The target is a DUF3307 domain-containing protein.

Target sequence: MTHPHRAAKFTTAYALLRAAADVADHWVQSDYCAQAKGATNDSPVTTTDEKTGEERKNGTTEGRRACAWHCVTYTATQGLVLMVGSRAVGVRLHPGAVAGALALSGITHYIADRRVPNGVLQRLAKGLGKERFFKLADHGMNGAYALDQAWHHGAETLAALIAAAK

Starting minibinder sequence: DHHHHHHHKSLLRMLKMMIKIFILLMKLIDLSAEGDDDEVDEKFIKTAIALVHVIFKANEQMVDDVYHDDDN

Every structure here is predicted, and every outcome comes from comparing computed interfaces rather than from measurement.

Problem: Is the binder swap Ala58Gly harmful or helpful to the complex?

Solution: Helpful, according to the prediction. Ala58, in the binder's second helix, rests against target Trp69, whereas glycine only grazes it. Meanwhile, binder Phe56 gains a contact with target Val28. Removing the methyl group may let the helix settle more comfortably beside the bulky tryptophan. This mutant becomes the best design so far, and Gly58 is carried forward.

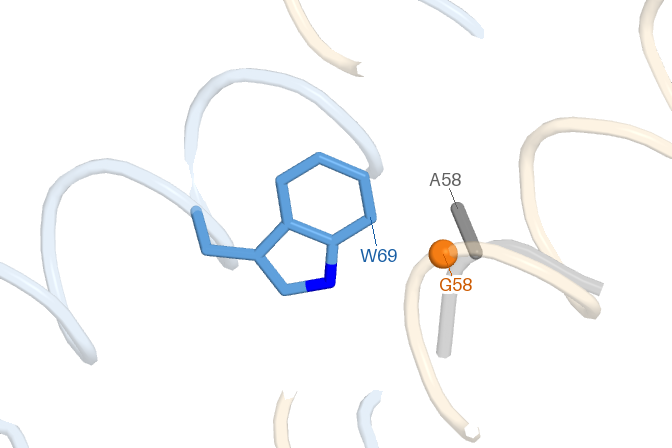
Ala58Gly beside target Trp69, with the old side chain in gray, the new one in orange and the target in blue. Only one of the repeated predictions is pictured each time, with dashes for its possible hydrogen bonds; the text goes by what most predictions agree on, which may be fewer bonds.

Problem: Claim: adding Ile29Met, Glu42Lys and Met62Phe improves on the best design so far. Agree or disagree?

Solution: Disagree; predicted binding is about equal. In the binder's first helix, Met29 covers the same target residues as isoleucine: Met83, Pro95 and Val98. In the second, position 42 makes no lasting contact with either charge, while Phe62 keeps methionine's target partners and adds Tyr32. The extra contact brings no net gain, and none of the swaps is kept.

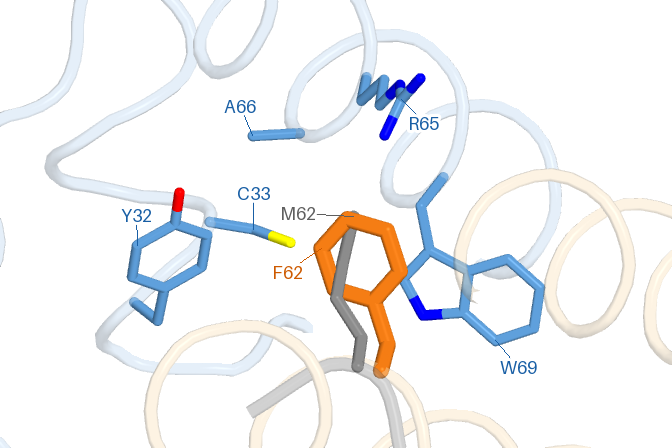
Met62Phe among target Tyr32, Cys33, Arg65, Ala66 and Trp69.

Problem: What is the expected binding outcome of His7Glu?

Solution: Probably unchanged binding. His7, early in the binder's first helix, only brushes target Glu62 and Arg65. Glutamate puts a like charge near that Glu62, and binder Tyr67 loses a backbone hydrogen bond to target Arg56. Neither seems to cost much, and His7 stays.

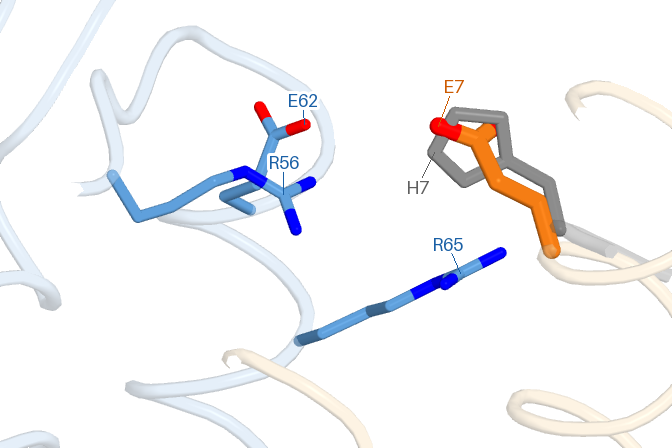
His7Glu with target Arg56, Glu62 and Arg65.

Problem: Could you help me check whether the Met17Leu mutant is a better binder than the best design so far?

Solution: The two are predicted to be on par. Leucine, in the first helix, leans on target Trp69 as methionine does, although binder Met14 loses touch with that ring. One medium-sized hydrophobic side chain apparently stands in for another, and Met17 remains.

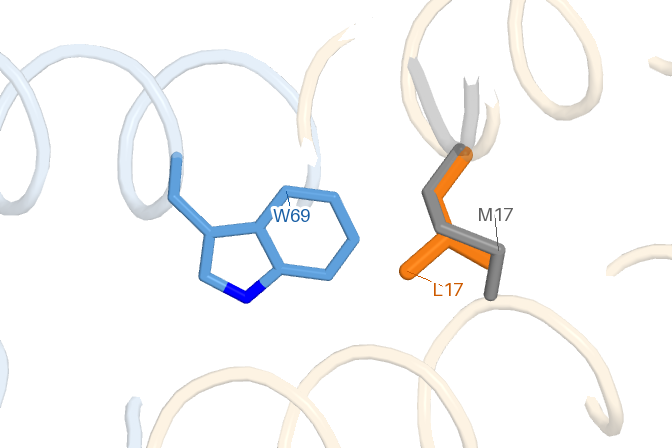
Met17Leu next to target Trp69.

Problem: Do Met14Ser, Ile29Val and Asp70Glu together weaken the interaction?

Solution: No, the modelled interaction is essentially unaffected. Binder Ser14 still meets target Arg65 but no longer reaches Trp69, and Val29 retains isoleucine's hydrophobic partners. In the binder's tail, Glu70 gives up aspartate's salt bridge to target Arg56. New contacts elsewhere, including binder Leu25 against target Ala76, may offset the losses. The swaps are set aside.

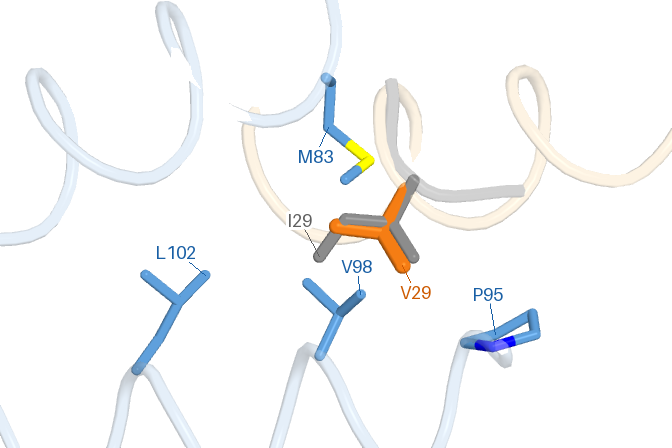
Ile29Val with target Met83, Pro95, Val98 and Leu102.

Problem: Is the combination of His8Ser, Met14Tyr and Ile29Met harmful or helpful?

Solution: Neither; the prediction is roughly neutral. Binder position 8 has no stable partner before or after. Tyr14 preserves the contacts with target Arg65 and Trp69 and adds a hydrogen bond to the arginine's backbone. Farther along the binder, Met29 and Ala33 lose target Pro95, while Ala33 gains a backbone hydrogen bond to target Arg92. These changes may cancel, and none is kept.

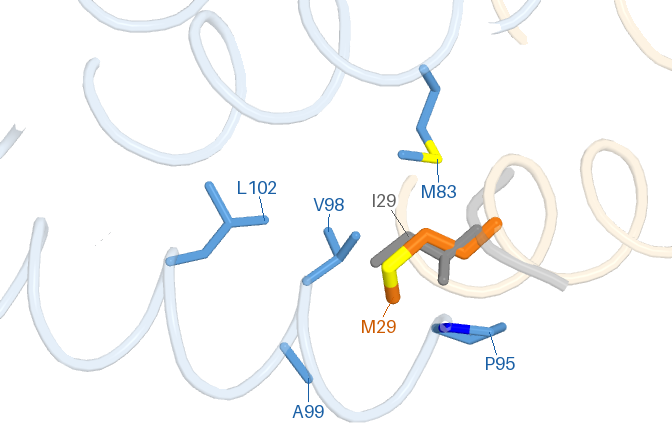
Ile29Met with target Met83, Pro95, Val98, Ala99 and Leu102.

Problem: Claim: the Asp70Phe mutant is a better binder than the best design so far. Agree or disagree?

Solution: Disagree; computed binding is about the same. The tail's Asp70 forms a salt bridge with target Arg56, while phenylalanine finds no lasting partner. That bridge seems dispensable, as ion pairs on flexible ends often are. The swap is dropped.

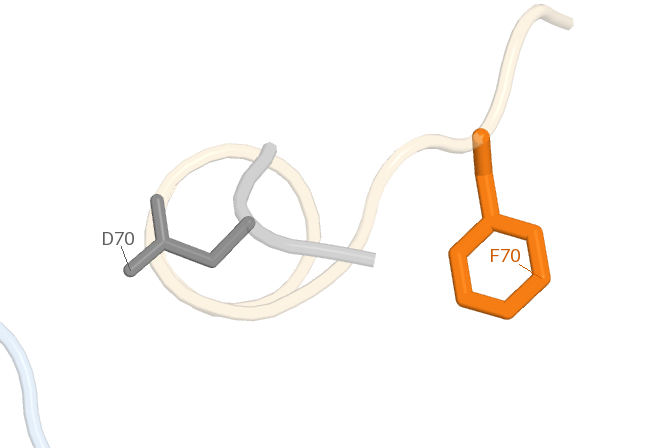
Asp70Phe, with the old binder laid onto the new pose and no target residue close enough to draw.

Problem: What should we expect from Leu11Glu?

Solution: Probably no change in binding. In the binder's first helix, Leu11 lies against target Arg65. Glutamate turns this contact into a salt bridge, but binder Met14 loses its own contact with the arginine. The trade appears even, so Leu11 stays.

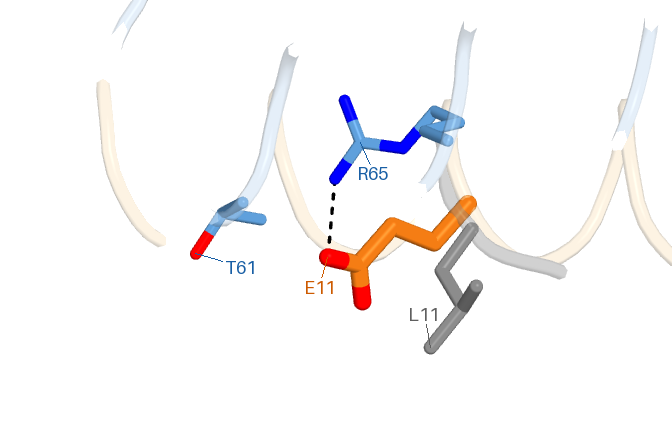
Leu11Glu near target Thr61 and Arg65.

Problem: Can you check whether the Asp41Arg version beats the best design so far?

Solution: It comes out level in the prediction. Asp41, in the binder's second helix, pairs with target Arg87, while the incoming arginine hardly meets it. Even reversing the charge is tolerated, perhaps because binder Asp36 also offers that target arginine an acidic partner. Asp41 is retained.

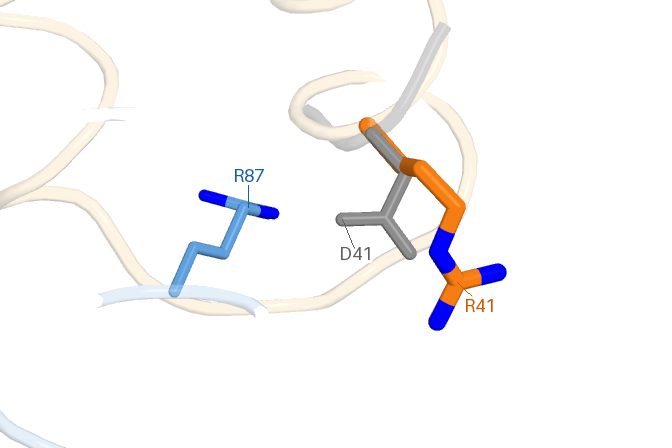
Asp41Arg beside target Arg87.

Problem: Does Asn59Ser weaken the interaction between binder and target?

Solution: No, the predicted interaction is essentially unaffected. From the binder's second helix, Asn59 forms hydrogen bonds with target Trp69 and the backbone of target Val28. The shorter serine keeps only the bond to tryptophan, suggesting that the other is not essential. Asn59 stays.

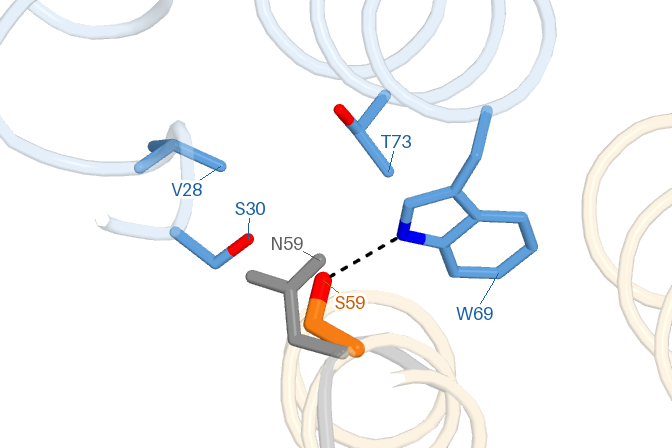
Asn59Ser with target Val28, Ser30, Trp69 and Thr73.

Problem: Does Asp71Leu harm or help the complex?

Solution: Neither; it is computed to be roughly neutral. In the binder's tail, Asp71 forms a salt bridge with target Arg56 but also sits near the negative target Glu54. Leucine engages neither, so an attraction and a repulsion disappear together and may balance out. The swap is not adopted.

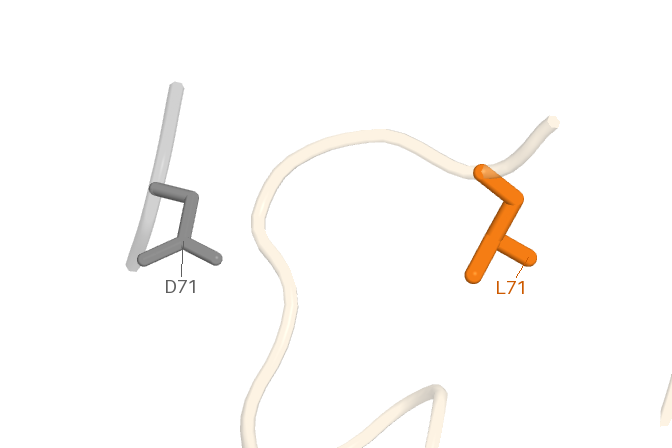
Asp71Leu, with the old binder laid onto the new pose and no target residue near enough to show.

Problem: Claim: Lys27Glu, Asn59Asp and Asp70Glu together outdo the best design so far. Agree or disagree?

Solution: Disagree; expected binding is about equal. Position 27, in the binder's first helix, has no regular target contact either way. Binder Asp59, like serine before it, keeps the hydrogen bond to target Trp69 and loses the one to Val28. Binder Glu70 only skims target Arg56. Both losses echo changes already tolerated, and nothing is carried forward.

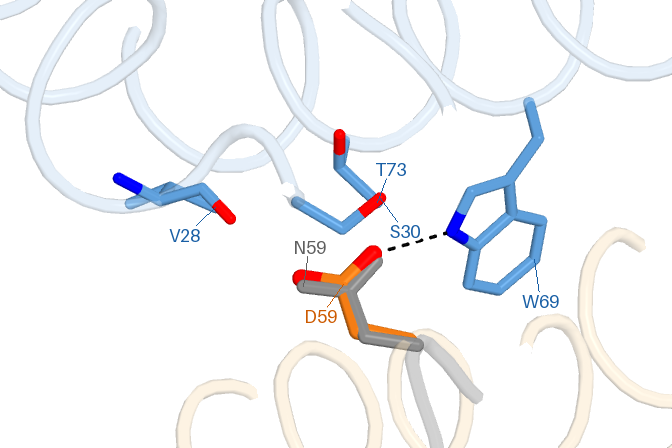
Asn59Asp with target Val28, Ser30, Trp69 and Thr73.

Problem: What is the expected binding outcome of Leu28His, Ile29Phe and Asp36Tyr?

Solution: Probably greatly diminished binding. Leu28, in the binder's first helix, lies against target Leu80 and Met83, but the more polar histidine holds only Met83. Binder Phe29 keeps isoleucine's partners, yet its bulk may displace its neighbors: binder Leu25 loses target Leu102, and binder Ala33 loses target Pro95.

In the loop between the binder's helices, Tyr36 merely rests on target Arg87, where aspartate forms salt bridges with both Arg87 and Arg92. A new backbone hydrogen bond from binder Glu34 to target Arg92 apparently cannot compensate. No single swap can be blamed, and all three are discarded.

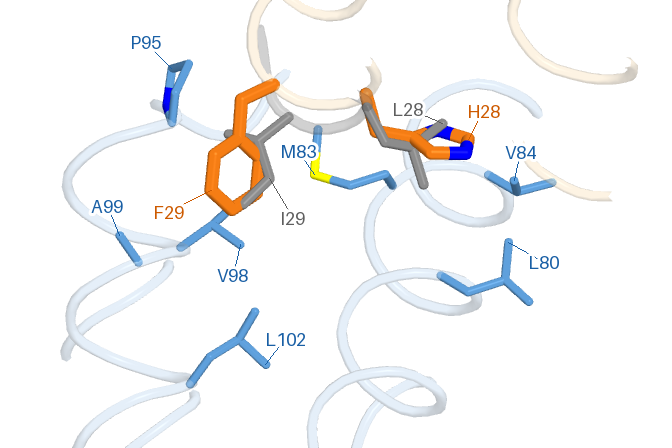
Ile29Phe and Leu28His amid target residues including Leu80, Met83, Pro95, Val98 and Leu102.

Problem: I would welcome a second opinion: is the Asp36Glu mutant a better binder than the best design so far?

Solution: No, they are predicted to be on par. Glutamate keeps the loop's charge but loses the salt bridges to target Arg87 and Arg92. Since this costs little, the previous mutant's large drop may owe more to binder positions 28 and 29, although tyrosine at 36 could cause trouble of its own. Asp36 remains.

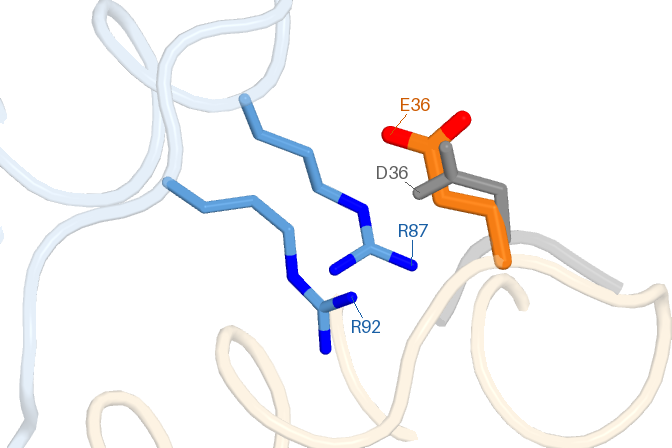
Asp36Glu near target Arg87 and Arg92.

Problem: Do Asp41Gln, Phe44Leu and Ile55Asn weaken the interaction?

Solution: Yes, the predicted interaction is far weaker. All three sit in the binder's second helix. Before the swaps, Asp41 pairs with target Arg87, Phe44 covers target Met83, Val84 and Arg87, and Ile55 sits against target Thr73 and Ala76. The mutant cannot be placed reliably on the target, so its contacts are unknown. Because arginine is tolerated at binder position 41, shrinking Phe44 or making position 55 polar is the likelier cause, though neither is tested alone. The mutant is rejected.

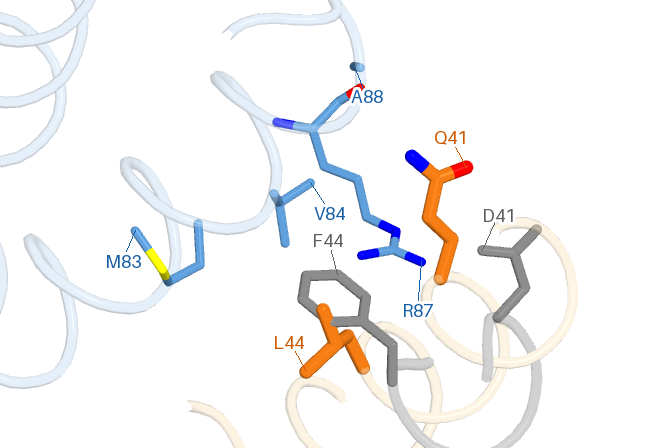
Phe44Leu and Asp41Gln, with the mutant laid onto the earlier design's pose beside target Met83, Val84, Arg87 and Ala88.

Problem: Are Asp41Ile, Val54Thr and Asn59Asp together harmful or helpful?

Solution: Very harmful, the prediction says. The binder shifts on the target: its Ile41 now meets target Tyr110 and Ile111 instead of Arg87, and its Asp59 forms a hydrogen bond with target His94 instead of Val28 and Trp69. Position 54, also in the second helix, has no consistent contact in either form.

The contacts do not reveal what triggers the move. Asn59Asp is tolerated in an earlier mutant, which points toward the other swaps or the combination. None is kept.

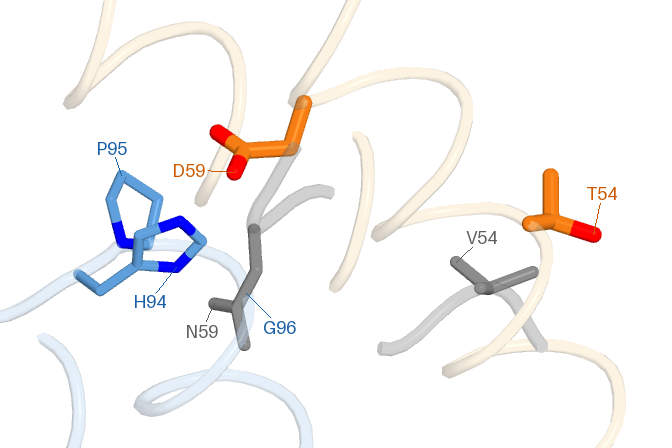
Asn59Asp and Val54Thr with target His94, Pro95 and Gly96, the old binder laid onto the new pose.

Problem: Claim: Ile55Met, Phe56Tyr and Asp70Asn make a better binder than the best design so far. Agree or disagree?

Solution: Disagree; modelled binding is about equal. Binder Met55 preserves the contacts with target Thr73 and Ala76, consistent with a site that accepts different hydrophobic shapes. Binder Tyr56 lets go of target Val28, and binder Asn70 of target Arg56, with no evident net penalty. These swaps are left behind.

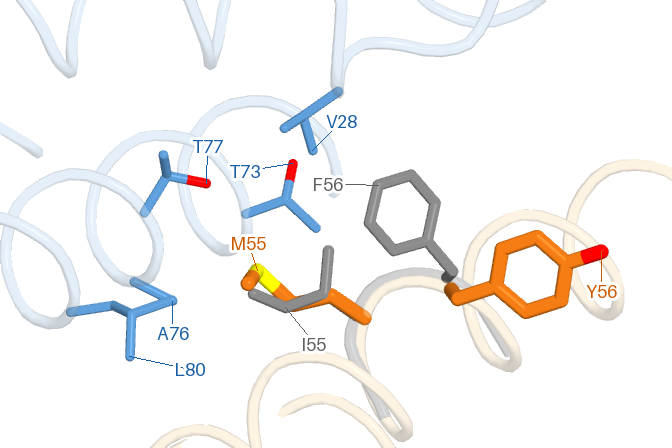
Ile55Met and Phe56Tyr with target Val28, Thr73, Ala76, Thr77 and Leu80.

Problem: What binding outcome should we expect from Ser32Asp, Met62Phe and Asp69Pro?

Solution: Probably improved binding. Near the end of the binder's first helix, Ser32 makes only glancing contact with target Met83, Arg87 and Arg92. Aspartate settles against that methionine, makes backbone hydrogen bonds with both arginines and forms a salt bridge with Arg87. Binder Phe62 again adds target Tyr32 to its contacts with Cys33, Arg65, Ala66 and Trp69. Position 69 in the binder's tail has no steady partner either way. Elsewhere, binder Met14 loses target Trp69, and binder Phe56 loses target Val28.

Since Met62Phe also appears in a neutral mutant, an acid beside the target's arginines is a tempting explanation, but no swap here is isolated. All three are kept.

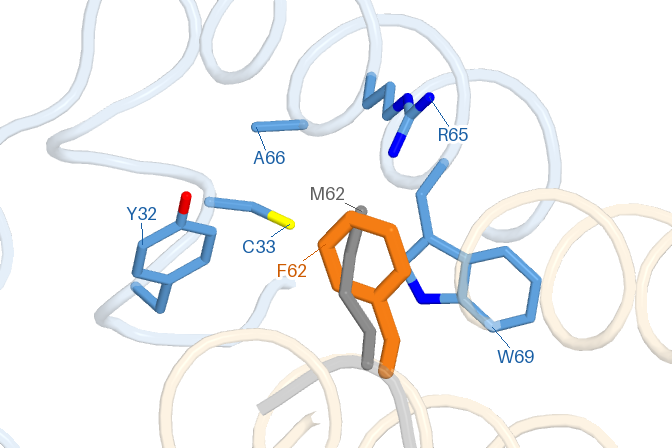
Met62Phe surrounded by target Tyr32, Cys33, Arg65, Ala66 and Trp69.

That mutant is the best design overall. It carries Ser32Asp, Ala58Gly, Met62Phe and Asp69Pro, has a confidently modelled interface and is predicted to bind better than the start.

Final sequence: DHHHHHHHKSLLRMLKMMIKIFILLMKLIDLDAEGDDDEVDEKFIKTAIALVHVIFKGNEQFVDDVYHPDDN

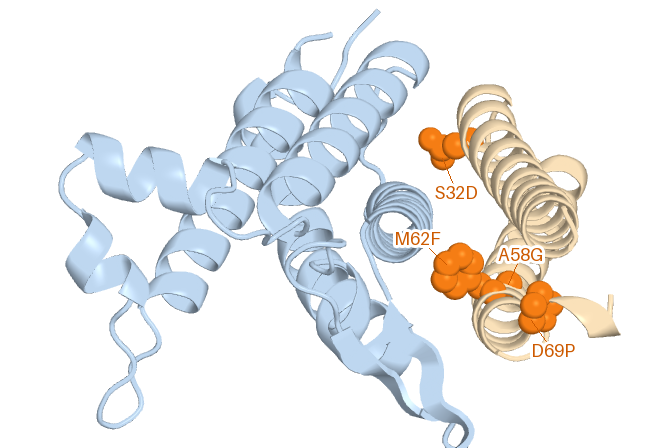
The whole final complex, with the target pale blue, the binder pale orange and side chains that differ from the start as orange spheres.

For this target, the predictions favor two helices presenting a well-fitted hydrophobic face. Binder Leu25, Leu28, Ile29, Phe44, Leu51 and Val52 cover the target surface around Gly79, Leu80, Met83 and Val98, while binder Ile55 meets target Thr73 and Ala76. Valine or methionine is tolerated at binder position 29, and methionine at 55.

Around target Trp69, the favored arrangement has hydrophobic side chains at binder positions 17, 18, 21 and 62, glycine at 58 and a small hydrogen-bonding residue at 59. Binder Phe62 and Tyr67 extend the interface over target Tyr32. At the other end, the best design offers Asp32, Asp36 and Asp41 to target Arg87, although the salt bridges from 36 or 41 can be lost without a clear predicted cost. Changing single charges at binder positions 7, 11, 70 or 71 makes little difference.

The predictions argue against combinations that put polar residues into the hydrophobic face at binder position 28 or 55 while enlarging Ile29 or shrinking Phe44, and against combining Asp41Ile, Val54Thr and Asn59Asp. Each warning comes from a triple mutant, so it applies more firmly to the group than to any one swap.